# Side-chain changes in a nanobody against a thioredoxin family protein

The starting design is a 112-residue nanobody (VHH) modelled against a thioredoxin family protein from Halothiobacillus sp. No experimental measurements are involved: structures and binding effects alike are computational predictions.

Target sequence: MGNGFYPDEWANVELKHLMQGSTLKQQTMDELKAAHPALFVLFGGIHCGVCQVIKPKLETLLSKNFPDIAFVYFDCEQHPDICGQSRVFSLPTIRFFLEGQLSLEKSRVFSLKELAQDIDRLYRLWHQ

Starting binder: EVQLVESGGGLVQAGGSLRLSCVASGIIDGLGFMAWYRQPPGNERDWVATISTSTISYADSVKGRFTVSRDNAKNTLYLQMNSLEPEDTATYYCWDYNRDIWGQGTLVTVSS

Predicted starting complex, target first:
Amino acid sequence: MGNGFYPDEWANVELKHLMQGSTLKQQTMDELKAAHPALFVLFGGIHCGVCQVIKPKLETLLSKNFPDIAFVYFDCEQHPDICGQSRVFSLPTIRFFLEGQLSLEKSRVFSLKELAQDIDRLYRLWHQ
Amino acid sequence: EVQLVESGGGLVQAGGSLRLSCVASGIIDGLGFMAWYRQPPGNERDWVATISTSTISYADSVKGRFTVSRDNAKNTLYLQMNSLEPEDTATYYCWDYNRDIWGQGTLVTVSS
Repeated sequence: MGNGFYPDEWANVELKHLMQGSTLKQQTMDELKAAHPALFVLFGGIHCGVCQVIKPKLETLLSKNFPDIAFVYFDCEQHPDICGQSRVFSLPTIRFFLEGQLSLEKSRVFSLKELAQDIDRLYRLWHQ
Repeated sequence: EVQLVESGGGLVQAGGSLRLSCVASGIIDGLGFMAWYRQPPGNERDWVATISTSTISYADSVKGRFTVSRDNAKNTLYLQMNSLEPEDTATYYCWDYNRDIWGQGTLVTVSS
């Protein structure tokens, strides 16, 4: 299974490019949940300073500690229909799905340390 | 500090029209990335429309009937609502994505 490319990092890059290059619909979220048993979504924007700070930190946290979690970033300026249909009410918003079910949500301001602890608990329970 | 204030709501007959305004107060550089949401009585807040520098997008339920626009000289966001239906009854909110601020809402009631 070894390679120079982490599954999360590869999935993040591939999904990000796919999402940025097309008009997105609610069925795209359903498809992502179906394709990825563990899915972490960040809703943000290029002009959201907090989003731009936390995005690379989340990428690093997830790729290093939780390689089976797919990471997807939606820029709500580029994909307003996805963010609107997902009922995003603040930026940043993160949502963590396990087997298509929302397991964790945080918005605006949150501790990355507490987030990592919450993800770790849910991720390990999911793998049992 | 910036505040958003919606206005223009009221009671209107089905098939009628109404124009909502969202005025930004305080010192700002215009309204770049804004949205309208609505909350029907007893329901969750739903997306209506979004306007940015490059895009305008609408929920399927309002396409062709509602038009979002803005006048940055007045720091005002507008929602023109035509062919109103009773299911359009809701409190309408504007949201500034980048500042993460919401207005307090304006009530629209559409009677049959």

Numbering is sequential along each chain, not an antibody scheme. The binder sits with much of its framework against the target. Its Tyr37, Arg45 and Trp102 surround target Phe89, its Glu44 and Asp46 form salt bridges with target Arg87, and its Trp47 lies along the target helix around Pro80 to Gln85.

Among the binding loops, Phe33 of CDR1 rests on target Cys76 and Glu77, and CDR2 faces target Glu77 and Pro80. CDR3 covers the target loop from Val88 to Leu91 and reaches His47 and Arg108. Each design is compared with the baseline, the best design so far.

## Design 1: Tyr97 to Trp, Asn98 to His

Changing Tyr97 to Trp and Asn98 to His appears to impair predicted binding severely. In the baseline, these CDR3 residues touch target Cys76 and Leu91, and target His47, respectively. The variant has no reliable placement. Bulkier rings may crowd the site, but their effects cannot be separated.

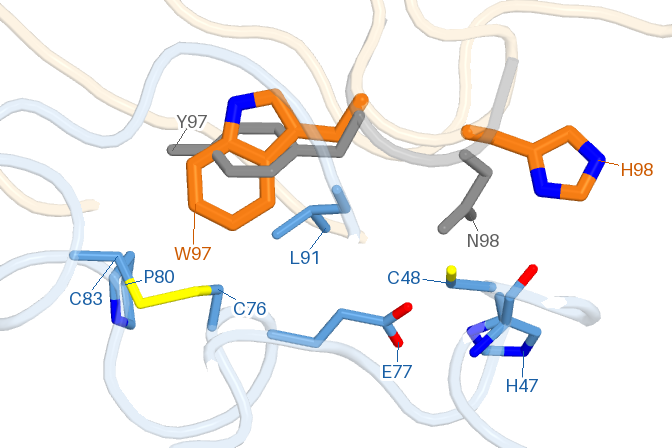
Tyr97 to Trp and Asn98 to His near target His47, Cys76 and Leu91, with old side chains gray, new ones orange and target residues blue. The close-ups each come from a single predicted structure, whose polar contacts are dashed; the discussion ignores those that don't recur across predictions.

## Design 2: Ser54 to Gly, Asp100 to Arg

Predicted affinity (Ser54 to Gly, Asp100 to Arg): no real departure from the baseline, which stays. Position 54 makes no lasting contact in either form. In CDR3, Arg100 gives up the salt bridge to target Arg108 but still lies against it, and hydrogen bonds to the target Leu91 backbone. Gains and losses, including shifted backbone bonds nearby, may cancel. The salt bridge seems dispensable.

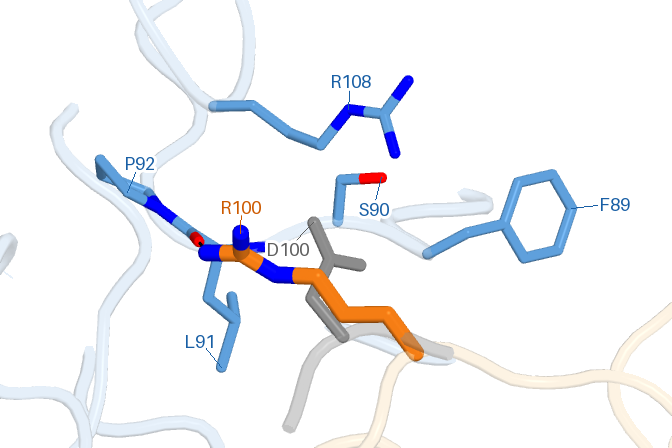
Asp100 to Arg beside target Leu91 and Arg108.

## Design 3: Phe33 to Met, Ser52 to Lys

Here Phe33 to Met and Ser52 to Lys are examined. Modelled binding is greatly diminished. Both original residues touch target Glu77, and lysine might seem a natural partner for that acid, yet no dependable complex emerges. Lysine may be too long, or the flat ring of Phe33 may be missed.

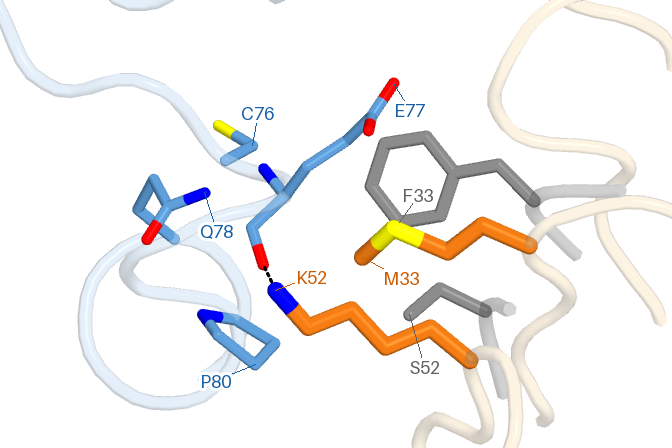
Phe33 to Met and Ser52 to Lys near target Cys76 and Glu77.

## Design 4: Thr53 to Asn, Thr55 to Val

When you change Thr53 to Asn and Thr55 to Val, predicted affinity rises, and this becomes the baseline. In CDR2, position 53 only grazes target Glu77 before and after. Val55 settles against target Glu77 and Pro80, which threonine hardly reaches, and binder Ser52 and Ser54 gain hydrogen bonds to Glu77. Swapping a hydroxyl for a methyl plausibly suits the nonpolar proline ring, though neither change is tested alone.

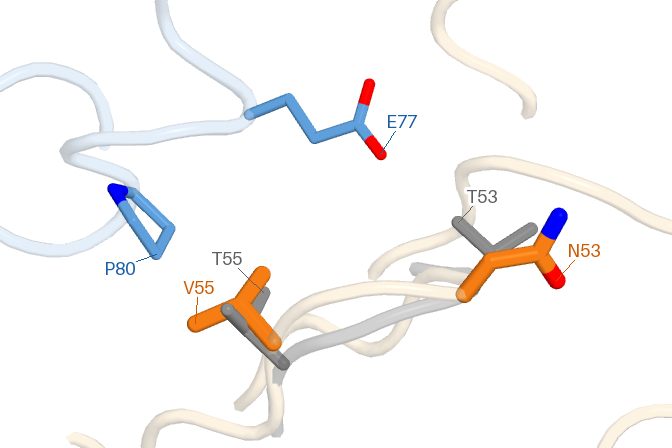
Thr55 to Val and Thr53 to Asn beside target Glu77 and Pro80.

## Design 5: Phe33 to Leu, Thr50 to Ile

Changing Phe33 to Leu and Thr50 to Ile appears to weaken computed binding sharply. The baseline has Phe33 on target Cys76 and Glu77, and Thr50 of CDR2 on target Pro80. The variant cannot be placed with confidence. Both replacements are hydrophobic, so shape may matter more here than oiliness.

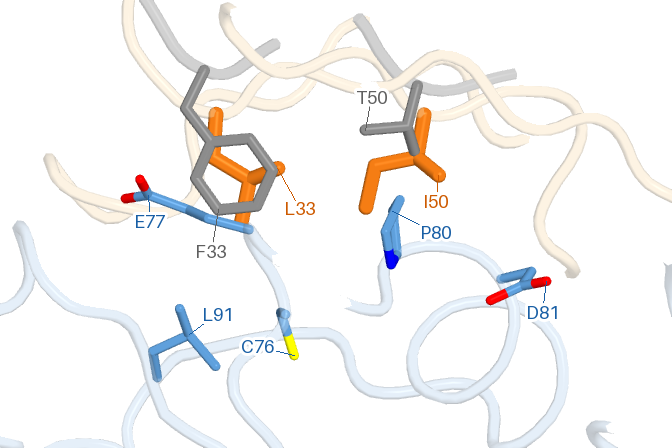
Phe33 to Leu and Thr50 to Ile near target Cys76, Glu77 and Pro80.

## Design 6: Ser52 to Asp, Asp100 to Ser

Predicted affinity (Ser52 to Asp, Asp100 to Ser): a steep decline from the baseline. There, Ser52 hydrogen bonds to target Glu77 and Asp100 pairs with target Arg108. The new binding geometry is uncertain. Repulsion between Asp52 and Glu77 is a plausible cause, perhaps compounded by a shorter side chain at 100.

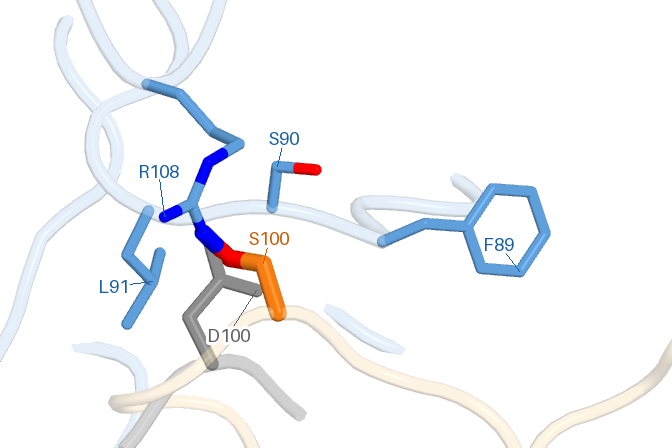
Asp100 to Ser near target Ser90 and Arg108.

## Design 7: Arg99 to Leu, Asp100 to Gln

Here Arg99 to Leu and Asp100 to Gln are examined. Predicted binding is enhanced, and both changes are carried forward. Position 99 has no stable target contact either way. Gln100 replaces the salt bridge with hydrogen bonds to target Ser90 and Arg108. Its longer, neutral side chain can both donate and accept, which may suit this polar patch, although an indirect effect of Leu99 remains possible.

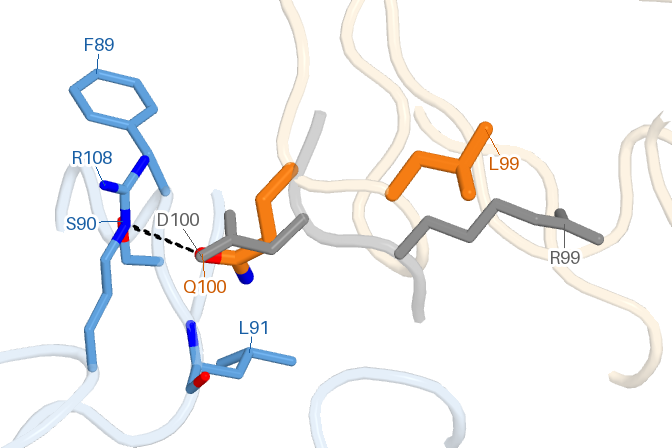
Asp100 to Gln and Arg99 to Leu with target Ser90 and Arg108.

## Design 8: Phe33 to Leu, Gln100 to Leu

When you put leucine in place of both Phe33 and Gln100, predicted affinity falls a long way. Leu33 keeps target Cys76 and Glu77 but loses Leu91, which Phe33 reaches in this baseline. Leu100 touches target Arg108, but its side chain cannot make glutamine's hydrogen bonds. Either loss could contribute.

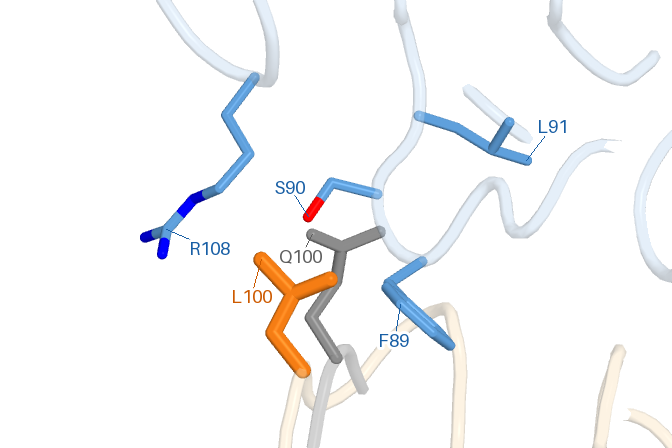
Gln100 to Leu beside target Ser90 and Arg108.

## Design 9: Phe33 to Gly, Tyr97 to Gly

Changing both Phe33 and Tyr97 to Gly appears to impair modelled binding heavily. In the baseline, their rings together cover target Cys76, Glu77, Phe89 and Leu91. Without them the binder docks differently, with Gly33 just brushing Phe89 and Gly97 holding no contact. The rings probably help set its orientation.

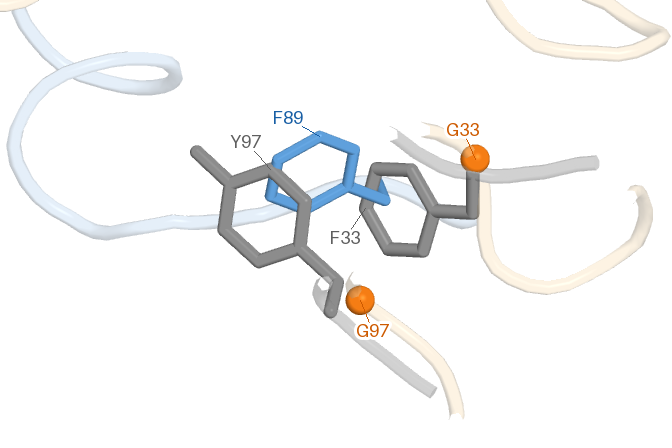
Phe33 to Gly and Tyr97 to Gly near target Phe89, with the old binder laid onto the new pose.

## Design 10: Phe33 to Leu, Val55 to Lys

Predicted affinity (Phe33 to Leu, Val55 to Lys): a large decline from the baseline. Lys55 keeps valine's contacts with target Gln78 and Pro80 and adds hydrogen bonds to the backbones of target Ser22 and Gln78. However, Leu33 again misses target Leu91, binder Trp47 leaves Pro80, and binder Ser54 loses its bond to Gln78. The added bonds apparently do not repay these losses.

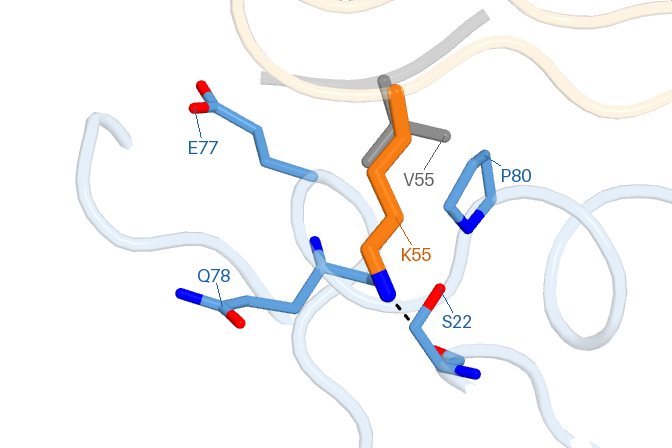
Val55 to Lys with target Ser22, Gln78 and Pro80.

## Design 11: Asn53 to Tyr, Trp95 to Leu

Here Asn53 to Tyr and Trp95 to Leu are examined. Computed binding improves, making this the baseline. Tyr53 reaches target His47 and Glu77, whereas asparagine has no steady partner. In CDR3, Leu95 stays against target Phe89 but loses tryptophan's hydrogen bond to its backbone. Binder Tyr97 and Gln100 gain bonds to the backbones of target Val88 and Leu91, respectively. The benefit may come from the new ring, a closer CDR3 fit, or both.

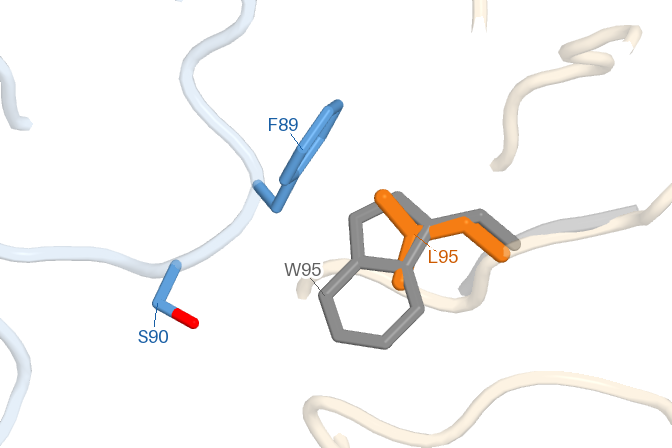
Trp95 to Leu beside target Phe89 and Ser90.

## Design 12: Phe33 to Leu, Tyr97 to Trp

When you change Phe33 to Leu and Tyr97 to Trp, expected affinity drops steeply. Baseline Tyr97 bonds to the target Val88 backbone and lies against Phe89 and Leu91, while Phe33 covers target Cys76 and Glu77. The variant finds no convincing position, so disruption of this aromatic fit is only an inference.

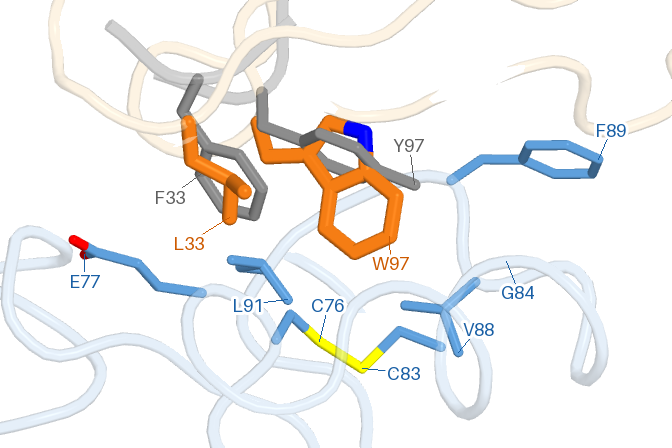
Tyr97 to Trp and Phe33 to Leu near target Cys76, Val88, Phe89 and Leu91.

## Design 13: Tyr53 to Ile, Leu95 to Ile

Changing both Tyr53 and Leu95 to Ile appears to damage predicted binding badly. Ile53 loses the hold on target His47 and Glu77, and Ile95 scarcely meets target Phe89. Isoleucine is shorter than tyrosine and branches nearer the backbone than leucine, so it may fall short at both sites.

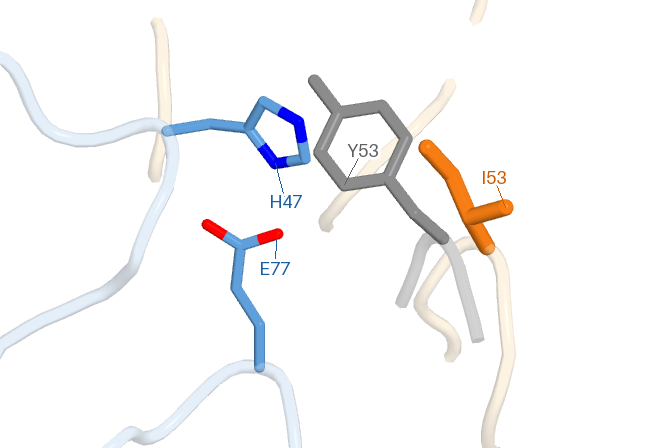
Tyr53 to Ile with target His47 and Glu77.

## Design 14: Phe33 to His, Ser52 to Gln

Predicted affinity (Phe33 to His, Ser52 to Gln): far below the baseline. There, Phe33 rests on target Cys76 and Glu77, and Ser52 now bonds to the Glu77 backbone. No trustworthy arrangement is found for the variant. A more polar ring and a longer side chain may both fit this spot poorly.

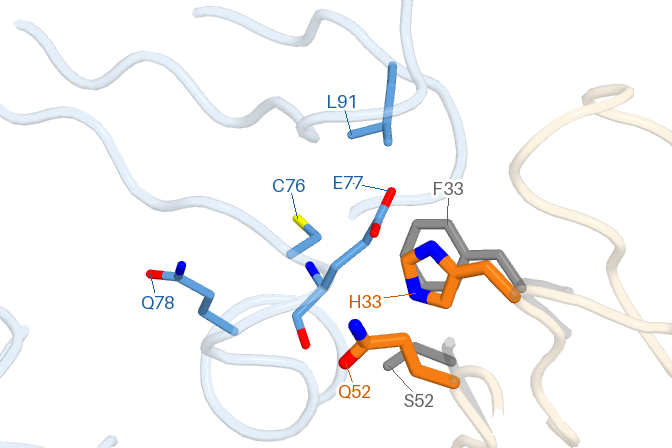
Phe33 to His and Ser52 to Gln near target Cys76 and Glu77.

## Design 15: Ser52 to Ile, Tyr53 to Leu

Here Ser52 to Ile and Tyr53 to Leu are examined. Modelled binding is much reduced. The changes remove the serine that bonds to the target Glu77 backbone and the ring that meets target His47. Aliphatic side chains probably replace neither role, but the complex is too uncertain to read new contacts.

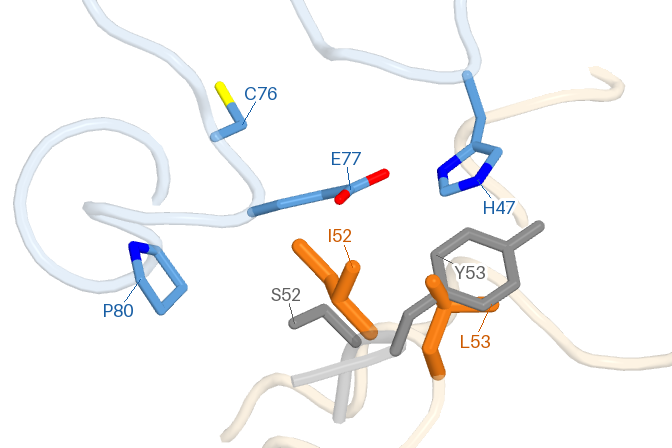
Tyr53 to Leu and Ser52 to Ile near target His47 and Glu77.

## Design 16: Ser52 to Asn, Ser54 to Gln

When you change Ser52 to Asn and Ser54 to Gln, predicted affinity falls. Asn52 keeps the hydrogen bond to the target Glu77 backbone, but both it and binder Tyr53 lose their packing against that residue. Position 54 merely trades a glancing contact with Glu77 for one with target Gln78. The larger amides may nudge CDR2 outward.

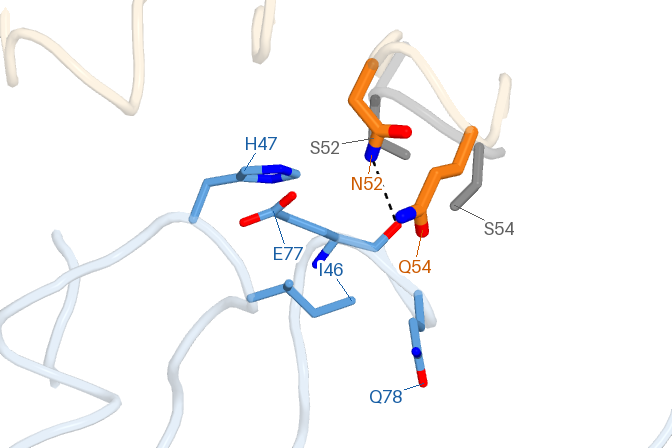
Ser52 to Asn and Ser54 to Gln beside target Glu77 and Gln78.

## Design 17: Tyr97 to Trp, Gln100 to Glu

Changing Tyr97 to Trp and Gln100 to Glu appears to impair computed binding greatly. Trp97 spreads over target Val88 to Leu91 but lacks the backbone hydrogen bond, and binder Leu95 loses target Phe89. Glu100 forms a salt bridge with target Arg108 but drops the bonds to Ser90 and Leu91. Broader coverage and charge pairing seem poor substitutes for the original fit.

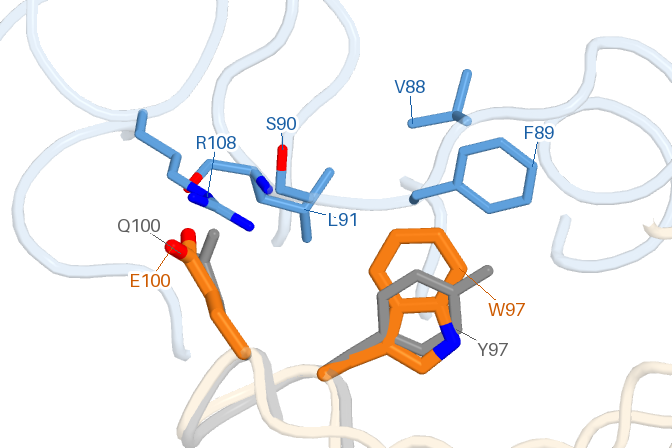
Tyr97 to Trp and Gln100 to Glu with target Val88 to Leu91 and Arg108.

## Design 18: Val55 to Trp, Tyr97 to Leu

Predicted affinity (Val55 to Trp, Tyr97 to Leu): a major decline from the baseline. Val55 ordinarily sits on target Gln78 and Pro80, where tryptophan may be too large. Leucine lacks a hydroxyl to offer the target Val88 backbone. With the variant's placement unresolved, both explanations are tentative.

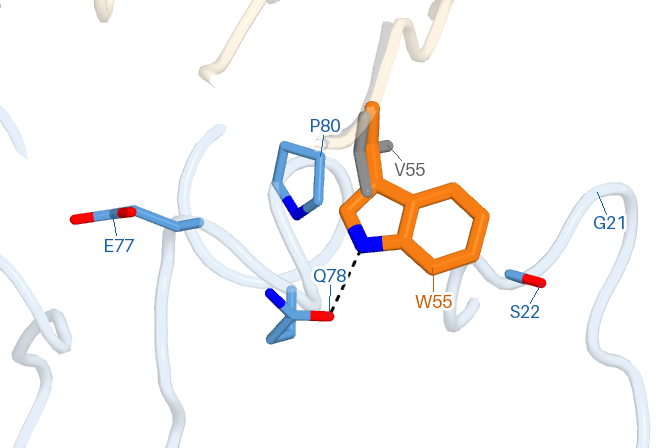
Val55 to Trp near target Ser22, Gln78 and Pro80.

## The final design

The best is design 11, predicted to bind far better than the start, with a confidently modelled interface. It carries Thr53 to Tyr, Thr55 to Val, Trp95 to Leu, Arg99 to Leu and Asp100 to Gln.

Final binder: EVQLVESGGGLVQAGGSLRLSCVASGIIDGLGFMAWYRQPPGNERDWVATISYSVISYADSVKGRFTVSRDNAKNTLYLQMNSLEPEDTATYYCLDYNLQIWGQGTLVTVSS

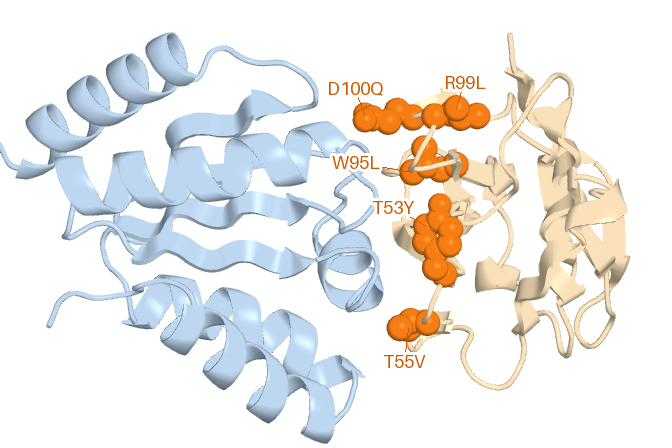
The final complex, with the target pale blue, the binder pale orange and side chains that differ from the start as orange spheres.

## What this target wants

The predictions favor a binder that surrounds target Phe89 with hydrophobic side chains (Tyr37, Leu95, Tyr97, Trp102), meets target Arg87 with acids (Glu44, Asp46) and covers the helix with Trp47. The framework residues are never varied, so their role rests on modelled contacts alone.

Around target His47 and Cys76 to Pro80, the favored binder residues are aromatic Phe33 and Tyr53, a small hydrogen-bonding Ser52 and a compact nonpolar Val55. Along target Val88 to Leu91, they are Tyr97 and Gln100, which combine packing with hydrogen bonds to the backbone. A salt bridge to target Arg108 appears optional.

The predictions argue against replacing Phe33 or Tyr97, enlarging or charging Ser52, and putting isoleucine at 53 and 95. Every design changes two residues, so these preferences are inferred from pairs, and are firmest at positions 33, 52 and 97, where every replacement tried accompanies weaker predicted binding.